Engineer: The target is the large ribosomal subunit protein mL53 from Wallemia, or possibly one domain of it. The site spans helices, strands and loops, and the binder is a nanobody.

Target sequence: MSIFSYVTNLKLLFNPFHSSSKLCRNVLSLVPPSASTQVNVNITKRDVNSQMVLEYKNGQKLDLEVTDNLDYHSLMRQISKTPNELKLKESI

Starting nanobody: QLQLVESGGGLVQAGGSMRLSCAASGTILYNLMGWHRQAPGKQRELVAKIFLDATYYDDSVKGRFTISRDNTKNTVYLQMNSLKVEDTAVYYCAALDPGYDEKEYWGQGTQVTVSS

The predicted pose of the binder on its target:
Amino acid sequence: MSIFSYVTNLKLLFNPFHSSSKLCRNVLSLVPPSASTQVNVNITKRDVNSQMVLEYKNGQKLDLEVTDNLDYHSLMRQISKTPNELKLKESI
Amino acid sequence: QLQLVESGGGLVQAGGSMRLSCAASGTILYNLMGWHRQAPGKQRELVAKIFLDATYYDDSVKGRFTISRDNTKNTVYLQMNSLKVEDTAVYYCAALDPGYDEKEYWGQGTQVTVSS
């Protein structure tokens, strides 16, 4: 079961030709076609860092600036924290 | 595996127009798609790229070439206008997989020859 089972909204703002878009494009590719997650992608032409917002089933919200210094594993840890907590509550 | 097949190349007079097509075997909705070209004895170079509605063009083709896409047909197009002899090359369609490793997929290429 993917973490996106616990994500109600994924909102992205990025310049697809800016280096910071790599992680945004990667996270976008992880959303299963069958997920009920609402996905909104907004494109900018400005040379700026990307923004990523996740809203979760429990009403929590994560609002991130995605910079070139953010690595994949750190990002995945942050976005997975709430889904992991929710999954644990469902199991115990 | 994403497969890409280019078509539409051929012989054209300078000043003429030509439209290239790149048919993909699967969805291209969130892929970074592009056209590259390689002239004899030269390195392969970027011509244009597209992601959703965002486009980018090499300065040598800006104003003359237009990249576009049709997501329902999983197809990317390159409309080439005001063609010059210097545009003679093999044109390749490319897709960048949005996955973590960002694998590149390339077509076999289509020849465009511009005669004076």

How do they meet?

Analyst: The binder's CDR2 lies against target Phe14, Pro16, Phe17, Arg25, Val41 and Ile43. CDR1 touches target Phe17 and Leu28, while CDR3 reaches Lys22, Arg25, Asn26, Ser29 and Tyr72 on the target's helices. Numbering is sequential along each chain, not by an antibody scheme. All structures and binding effects here are computed estimates, not measurements.

Engineer: Does mutating binder Tyr100 to Leu weaken the interaction?

Analyst: No, the predicted interaction is essentially unaffected. Leucine keeps this CDR3 position against target Tyr72, adding contact with Asn26 and a backbone hydrogen bond to Lys22 without clear benefit. The start remains the incumbent, our best design so far.

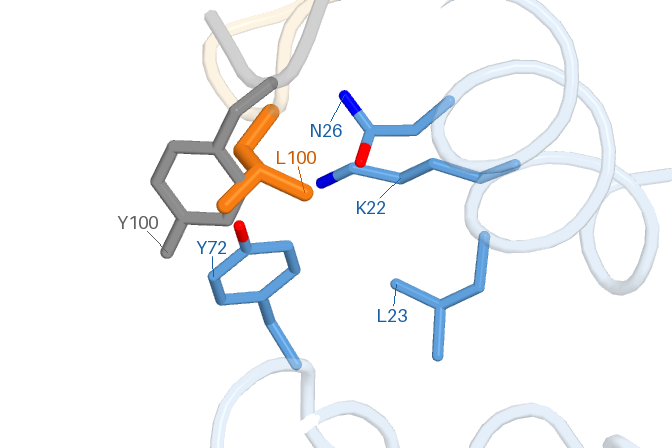
Tyr100 to Leu, with the old side chain gray, the new one orange, and target residues including Lys22, Asn26 and Tyr72 blue. Each close-up shows one of several predicted models, with close polar atoms joined by dashes; the discussion ignores those that don't recur across predictions.

Engineer: Is binding worse or better with Lys49 to Met and Glu102 to Trp?

Analyst: Far worse, by prediction. In the incumbent, binder Lys49 touches target Phe17, and Glu102 forms salt bridges with target Lys22 and Arg25. The variant cannot be placed reliably. Losing the charge pairing may matter, but either mutation could be responsible.

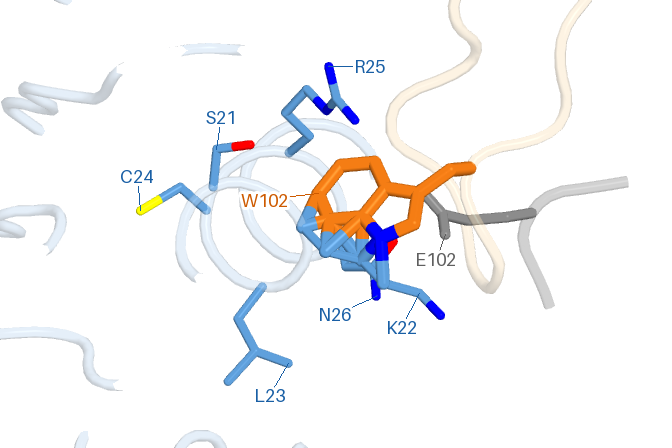
Glu102 to Trp, with target Lys22, Arg25 and Asn26.

Engineer: Assess whether Phe51 to Leu with Tyr100 to Gln damages binding.

Analyst: It does; predicted binding suffers badly, and no dependable pose emerges. Binder Phe51 normally nestles among target Phe14, Pro16, Arg25 and Ile43, a space leucine may fill poorly. Glutamine also replaces the ring beside target Tyr72, so the effects are entangled.

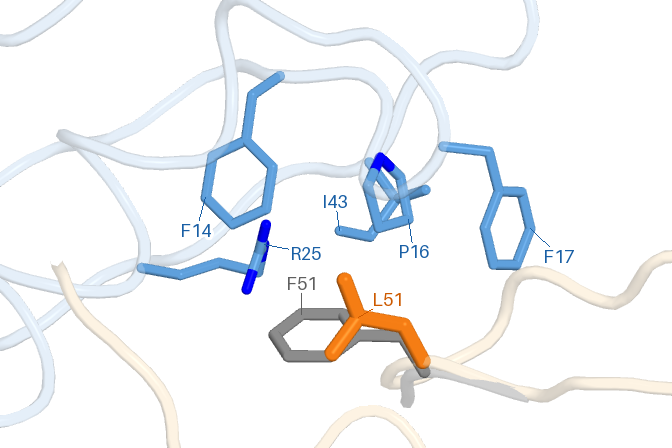
Phe51 to Leu, overlaid on the earlier pose, with target Phe14, Pro16, Arg25 and Ile43.

Engineer: Relative to the incumbent, would Tyr56 to Arg with Tyr100 to Pro be expected to raise or lower binding?

Analyst: Raise it, most likely, and both carry forward. Binder Arg56 in CDR2 still meets target Phe17, and Pro100 still meets target Tyr72, so the contacts don't explain the gain. Proline might stiffen CDR3, but neither mutation can take sole credit.

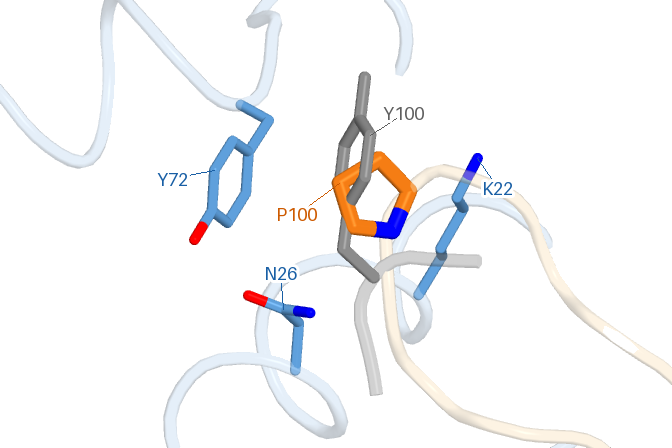
Tyr100 to Pro, with target Lys22, Asn26 and Tyr72.

Engineer: Does Leu32 to Ile weaken the interaction?

Analyst: No, the modelled interaction tightens, and Ile32 joins the incumbent. This CDR1 residue keeps target Phe17 and now reaches Arg25, while binder Phe51 gains contact with Phe17. Branching closer to the backbone may fit better between the target's ring and its arginine side chain.

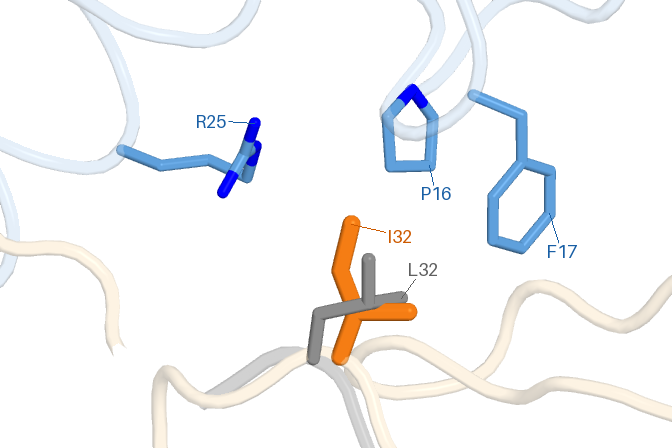
Leu32 to Ile, with target Pro16, Phe17 and Arg25.

Engineer: Is binding worse or better with Tyr30 to Ile?

Analyst: Neither; predicted binding is about the same, so Tyr30 stays. Both side chains rest against target Leu28 and Ser29, suggesting this CDR1 contact needs no aromatic ring.

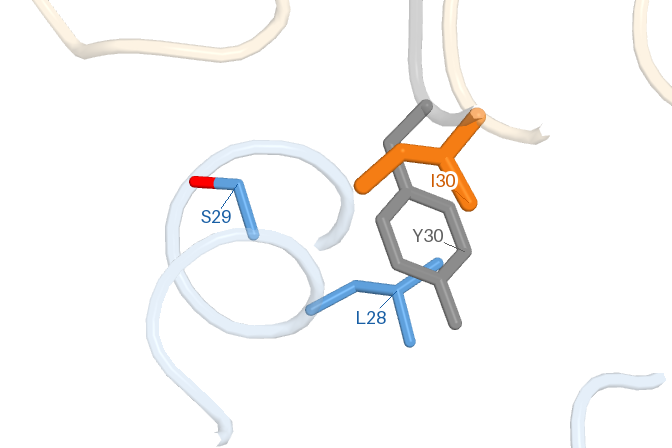
Tyr30 to Ile, with target Leu28 and Ser29.

Engineer: Assess whether Ile50 to Tyr with Pro100 to Lys damages binding.

Analyst: It does; computed binding drops sharply. Binder position 50, in CDR2, only grazes target Phe17 either way. Lys100 stays against target Tyr72 but lacks the backbone hydrogen bond that Pro100 makes to target Lys22 in the current incumbent. That loss, the added charge or tyrosine's bulk could each contribute.

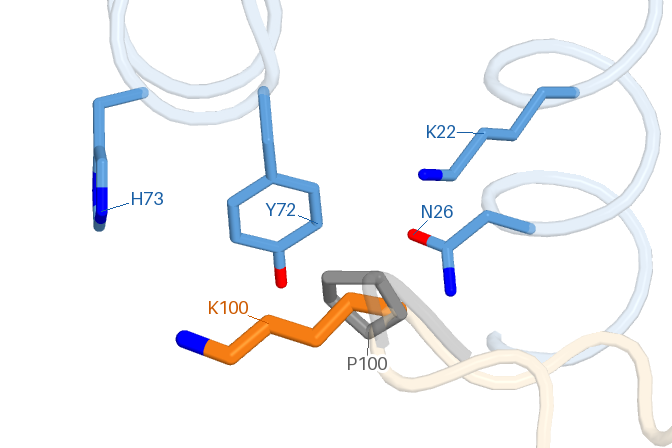
Pro100 to Lys, with target Lys22, Asn26, Tyr72 and His73.

Engineer: Would Ile50 to Pro be expected to raise or lower binding?

Analyst: Lower it, most likely by a lot. Isoleucine hardly contacts target Phe17, yet the variant has no trustworthy pose. Proline restricts the backbone and removes an amide hydrogen, so it may distort the stretch carrying binder Lys49 and Phe51.

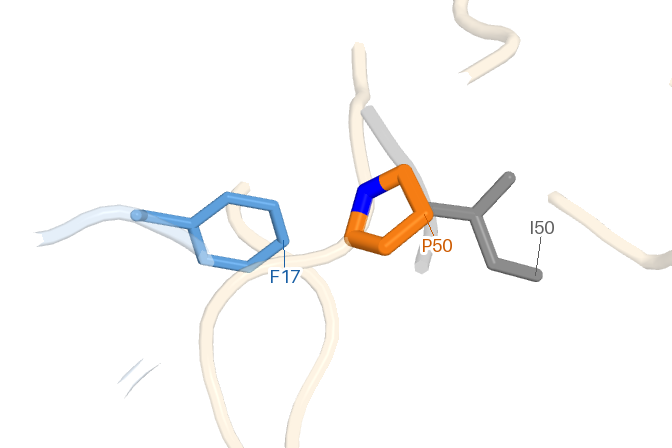
Ile50 to Pro, overlaid on the earlier pose, with target Phe17.

Engineer: Does Arg56 to Trp with Leu96 to Phe weaken the interaction?

Analyst: Yes, the prediction is much weaker. Trp56 still lies against target Phe17, while Phe96 in CDR3 loses leucine's faint contact with target Arg25. Such a small contact change doesn't explain the drop, though either ring may be hard to accommodate.

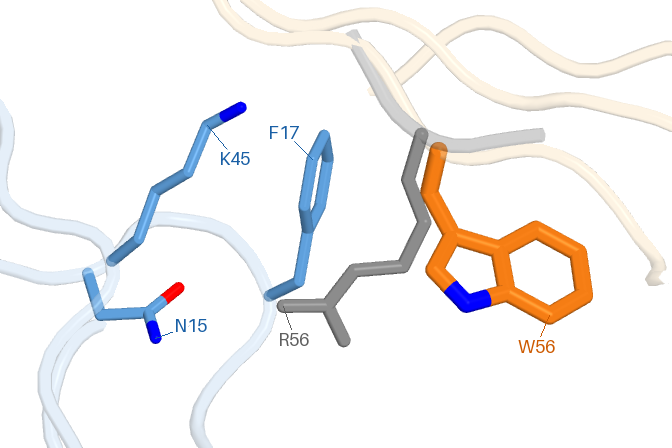
Arg56 to Trp, with target Asn15, Phe17 and Lys45.

Engineer: Is binding worse or better with Phe51 to Ala?

Analyst: Much worse, as modelled. Alanine retains target Pro16 and Phe17 but no longer reaches Phe14 or Arg25, and binder Pro98 loses target Ser29. Binder Leu52 picks up target Phe14, and Tyr30 gains a backbone hydrogen bond to target Arg25, without compensating. This single mutation suggests that the large ring fills a central space.

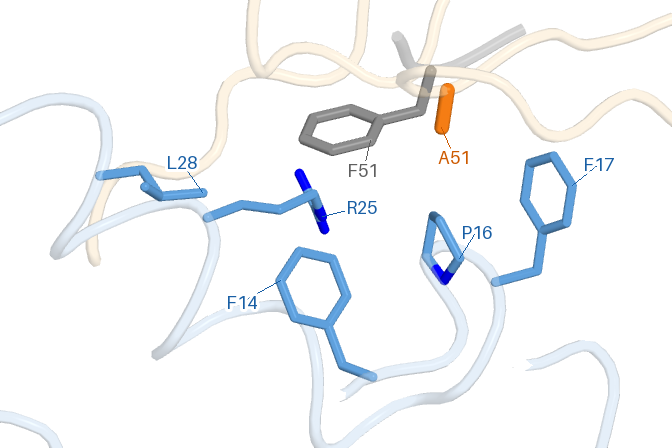
Phe51 to Ala, with target Phe14, Pro16, Phe17 and Arg25.

Engineer: Assess whether Leu29 to Arg damages binding.

Analyst: It doesn't; predicted binding improves, and Arg29 is kept. Neither residue at this CDR1 position touches the target consistently, so contacts offer no explanation. An indirect effect on the loop is possible.

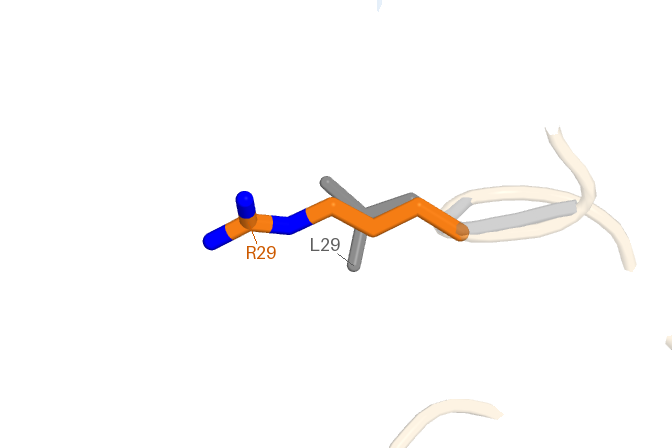
Leu29 to Arg, with no target residue close enough to draw.

Engineer: Relative to that incumbent, would Ile50 to Met be expected to raise or lower binding?

Analyst: Neither; it would likely leave binding unchanged, and Ile50 stays. Both merely brush target Phe17. Flexible, hydrophobic methionine can probably play the same supporting role.

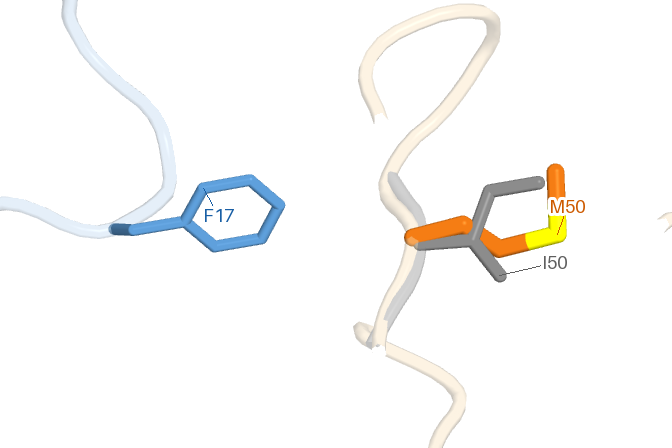
Ile50 to Met, with target Phe17.

Engineer: Does Ile50 to Trp weaken the interaction?

Analyst: Yes, it greatly weakens the predicted interaction. Its own contact with target Phe17 remains marginal, but binder Ile32 loses Phe17, while Ala54 gains target Pro16. A bulky ring may displace its neighbors, which would also fit the variant containing Tyr50.

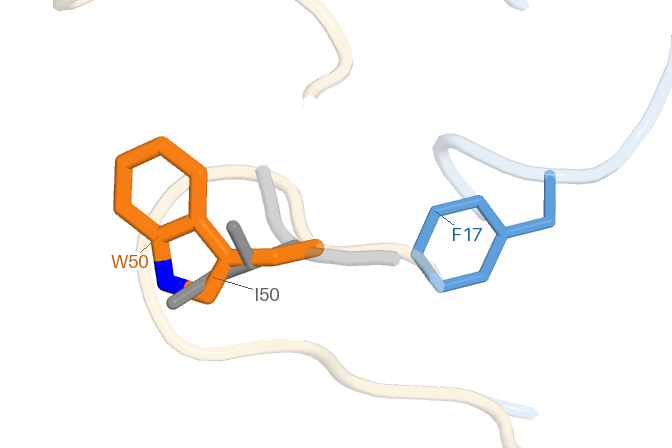
Ile50 to Trp, with target Phe17.

Engineer: Is binding worse or better with Arg56 to Tyr and Pro100 to Tyr?

Analyst: Far worse, in the prediction. The restored starting residues still meet target Phe17 and Tyr72, respectively. Tyr100 even adds a backbone hydrogen bond to target Lys22, and binder Leu52 gains target Val41. The contacts don't account for the result, but it again favors Arg56 and Pro100 as a pair.

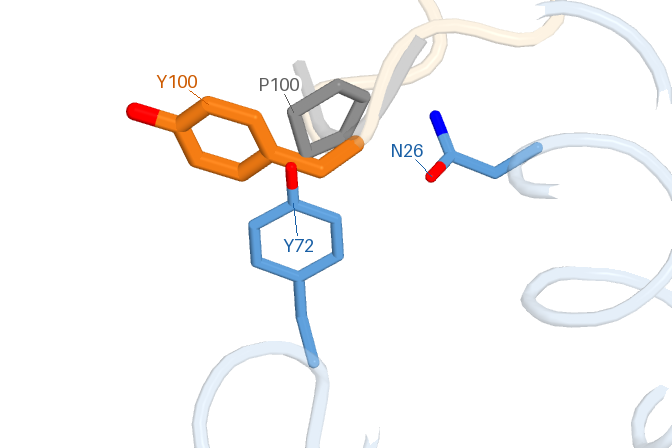
Pro100 to Tyr, with target Asn26 and Tyr72.

Engineer: Assess whether Thr55 to Val damages binding.

Analyst: It doesn't; computed binding is stable, and Thr55 stays. These similarly shaped residues both skim target Phe17 from CDR2, so the hydroxyl appears dispensable.

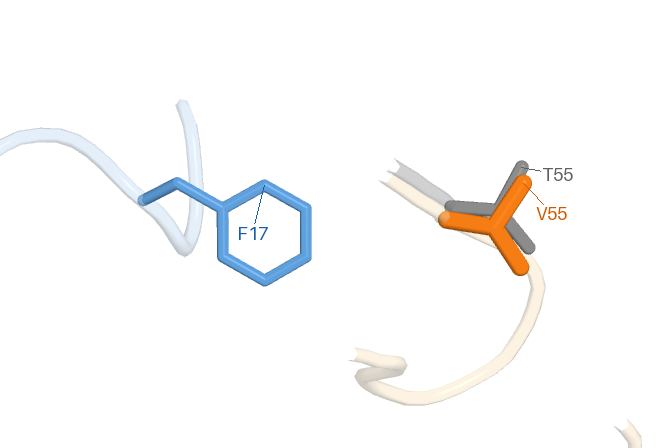
Thr55 to Val, with target Phe17.

Engineer: Would Arg29 to Leu with Arg56 to Glu be expected to raise or lower binding?

Analyst: Lower it, most likely. Binder position 29 still has no lasting contact, Glu56 keeps target Phe17, and binder Tyr30 loses target Ser29. Undoing the favorable Arg29 could be enough, so glutamate's own effect is unclear.

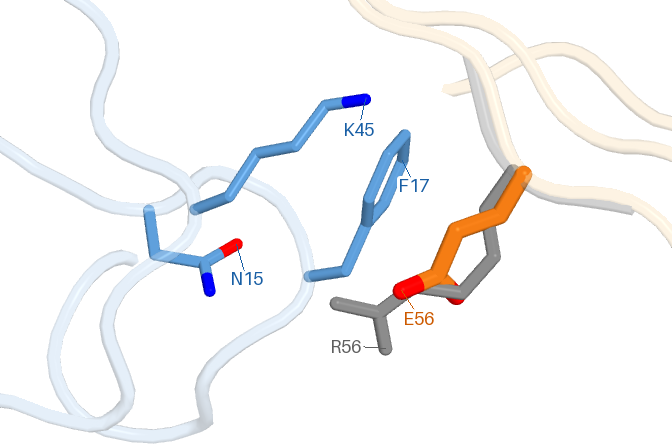
Arg56 to Glu, with target Asn15, Phe17 and Lys45.

Engineer: Does Ala54 to Lys with Glu102 to Val weaken the interaction?

Analyst: Yes, the modelled interaction is far weaker. Lys54 in CDR2 keeps target Ile43 but loses Phe17, and Val102 forfeits the salt bridge to target Lys22, scarcely reaching it. Binder Pro98 trades target Ser29 for Arg25, which also gains backbone hydrogen bonds with binder Tyr30 and Leu96. Crowding at 54 and lost charge pairing at 102 are both plausible causes.

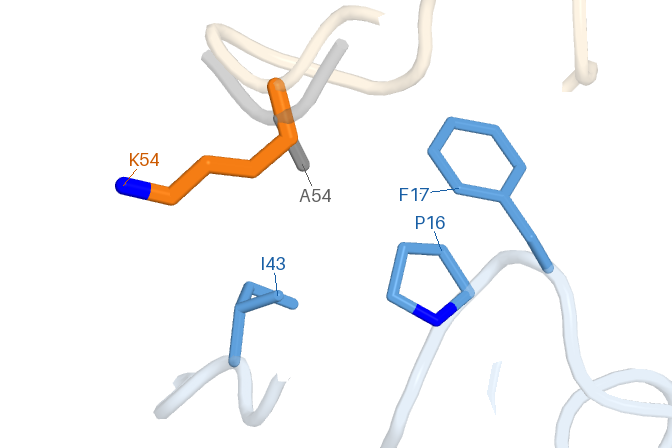
Ala54 to Lys, with target Pro16, Phe17 and Ile43.

Engineer: Which design ranks best overall?

Analyst: The incumbent carrying Leu29 to Arg, Leu32 to Ile, Tyr56 to Arg and Tyr100 to Pro. It is predicted to bind far better than the start, with a confidently modelled interface.

Final sequence: QLQLVESGGGLVQAGGSMRLSCAASGTIRYNIMGWHRQAPGKQRELVAKIFLDATRYDDSVKGRFTISRDNTKNTVYLQMNSLKVEDTAVYYCAALDPGPDEKEYWGQGTQVTVSS

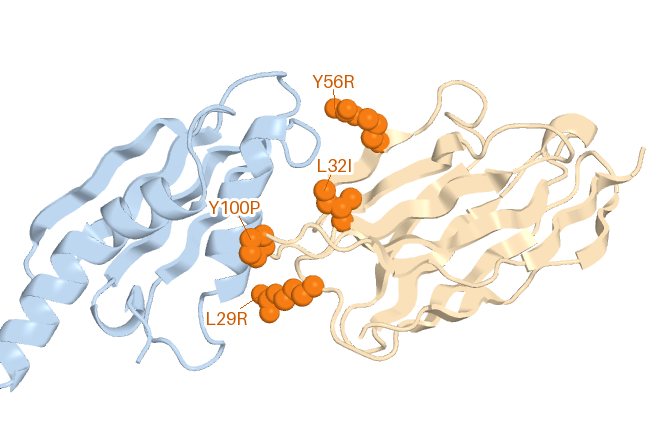
The final complex, with the target pale blue, the binder pale orange and side chains that differ from the start as orange spheres.

Engineer: What does this target want from a binder?

Analyst: The predictions favor close packing around target Phe17 by binder Ile32, Lys49, Phe51, Ala54 and Arg56. Within that cluster they prefer a large ring at 51 and isoleucine over leucine at 32, both also reaching target Arg25. Along the helices, binder Tyr30 or Ile30 covers target Leu28 and Ser29, Pro98 makes a backbone hydrogen bond to target Asn26, and Pro100 meets target Tyr72.

In the binder, Arg56 and Pro100 are favored together, and Arg29 helps without steady contact. A small residue at 54 and an acid at 102, facing target Lys22, look worth keeping, though that evidence comes from paired mutations. The predictions argue against shrinking Phe51, and against proline or a bulky ring at 50, where isoleucine or methionine fits.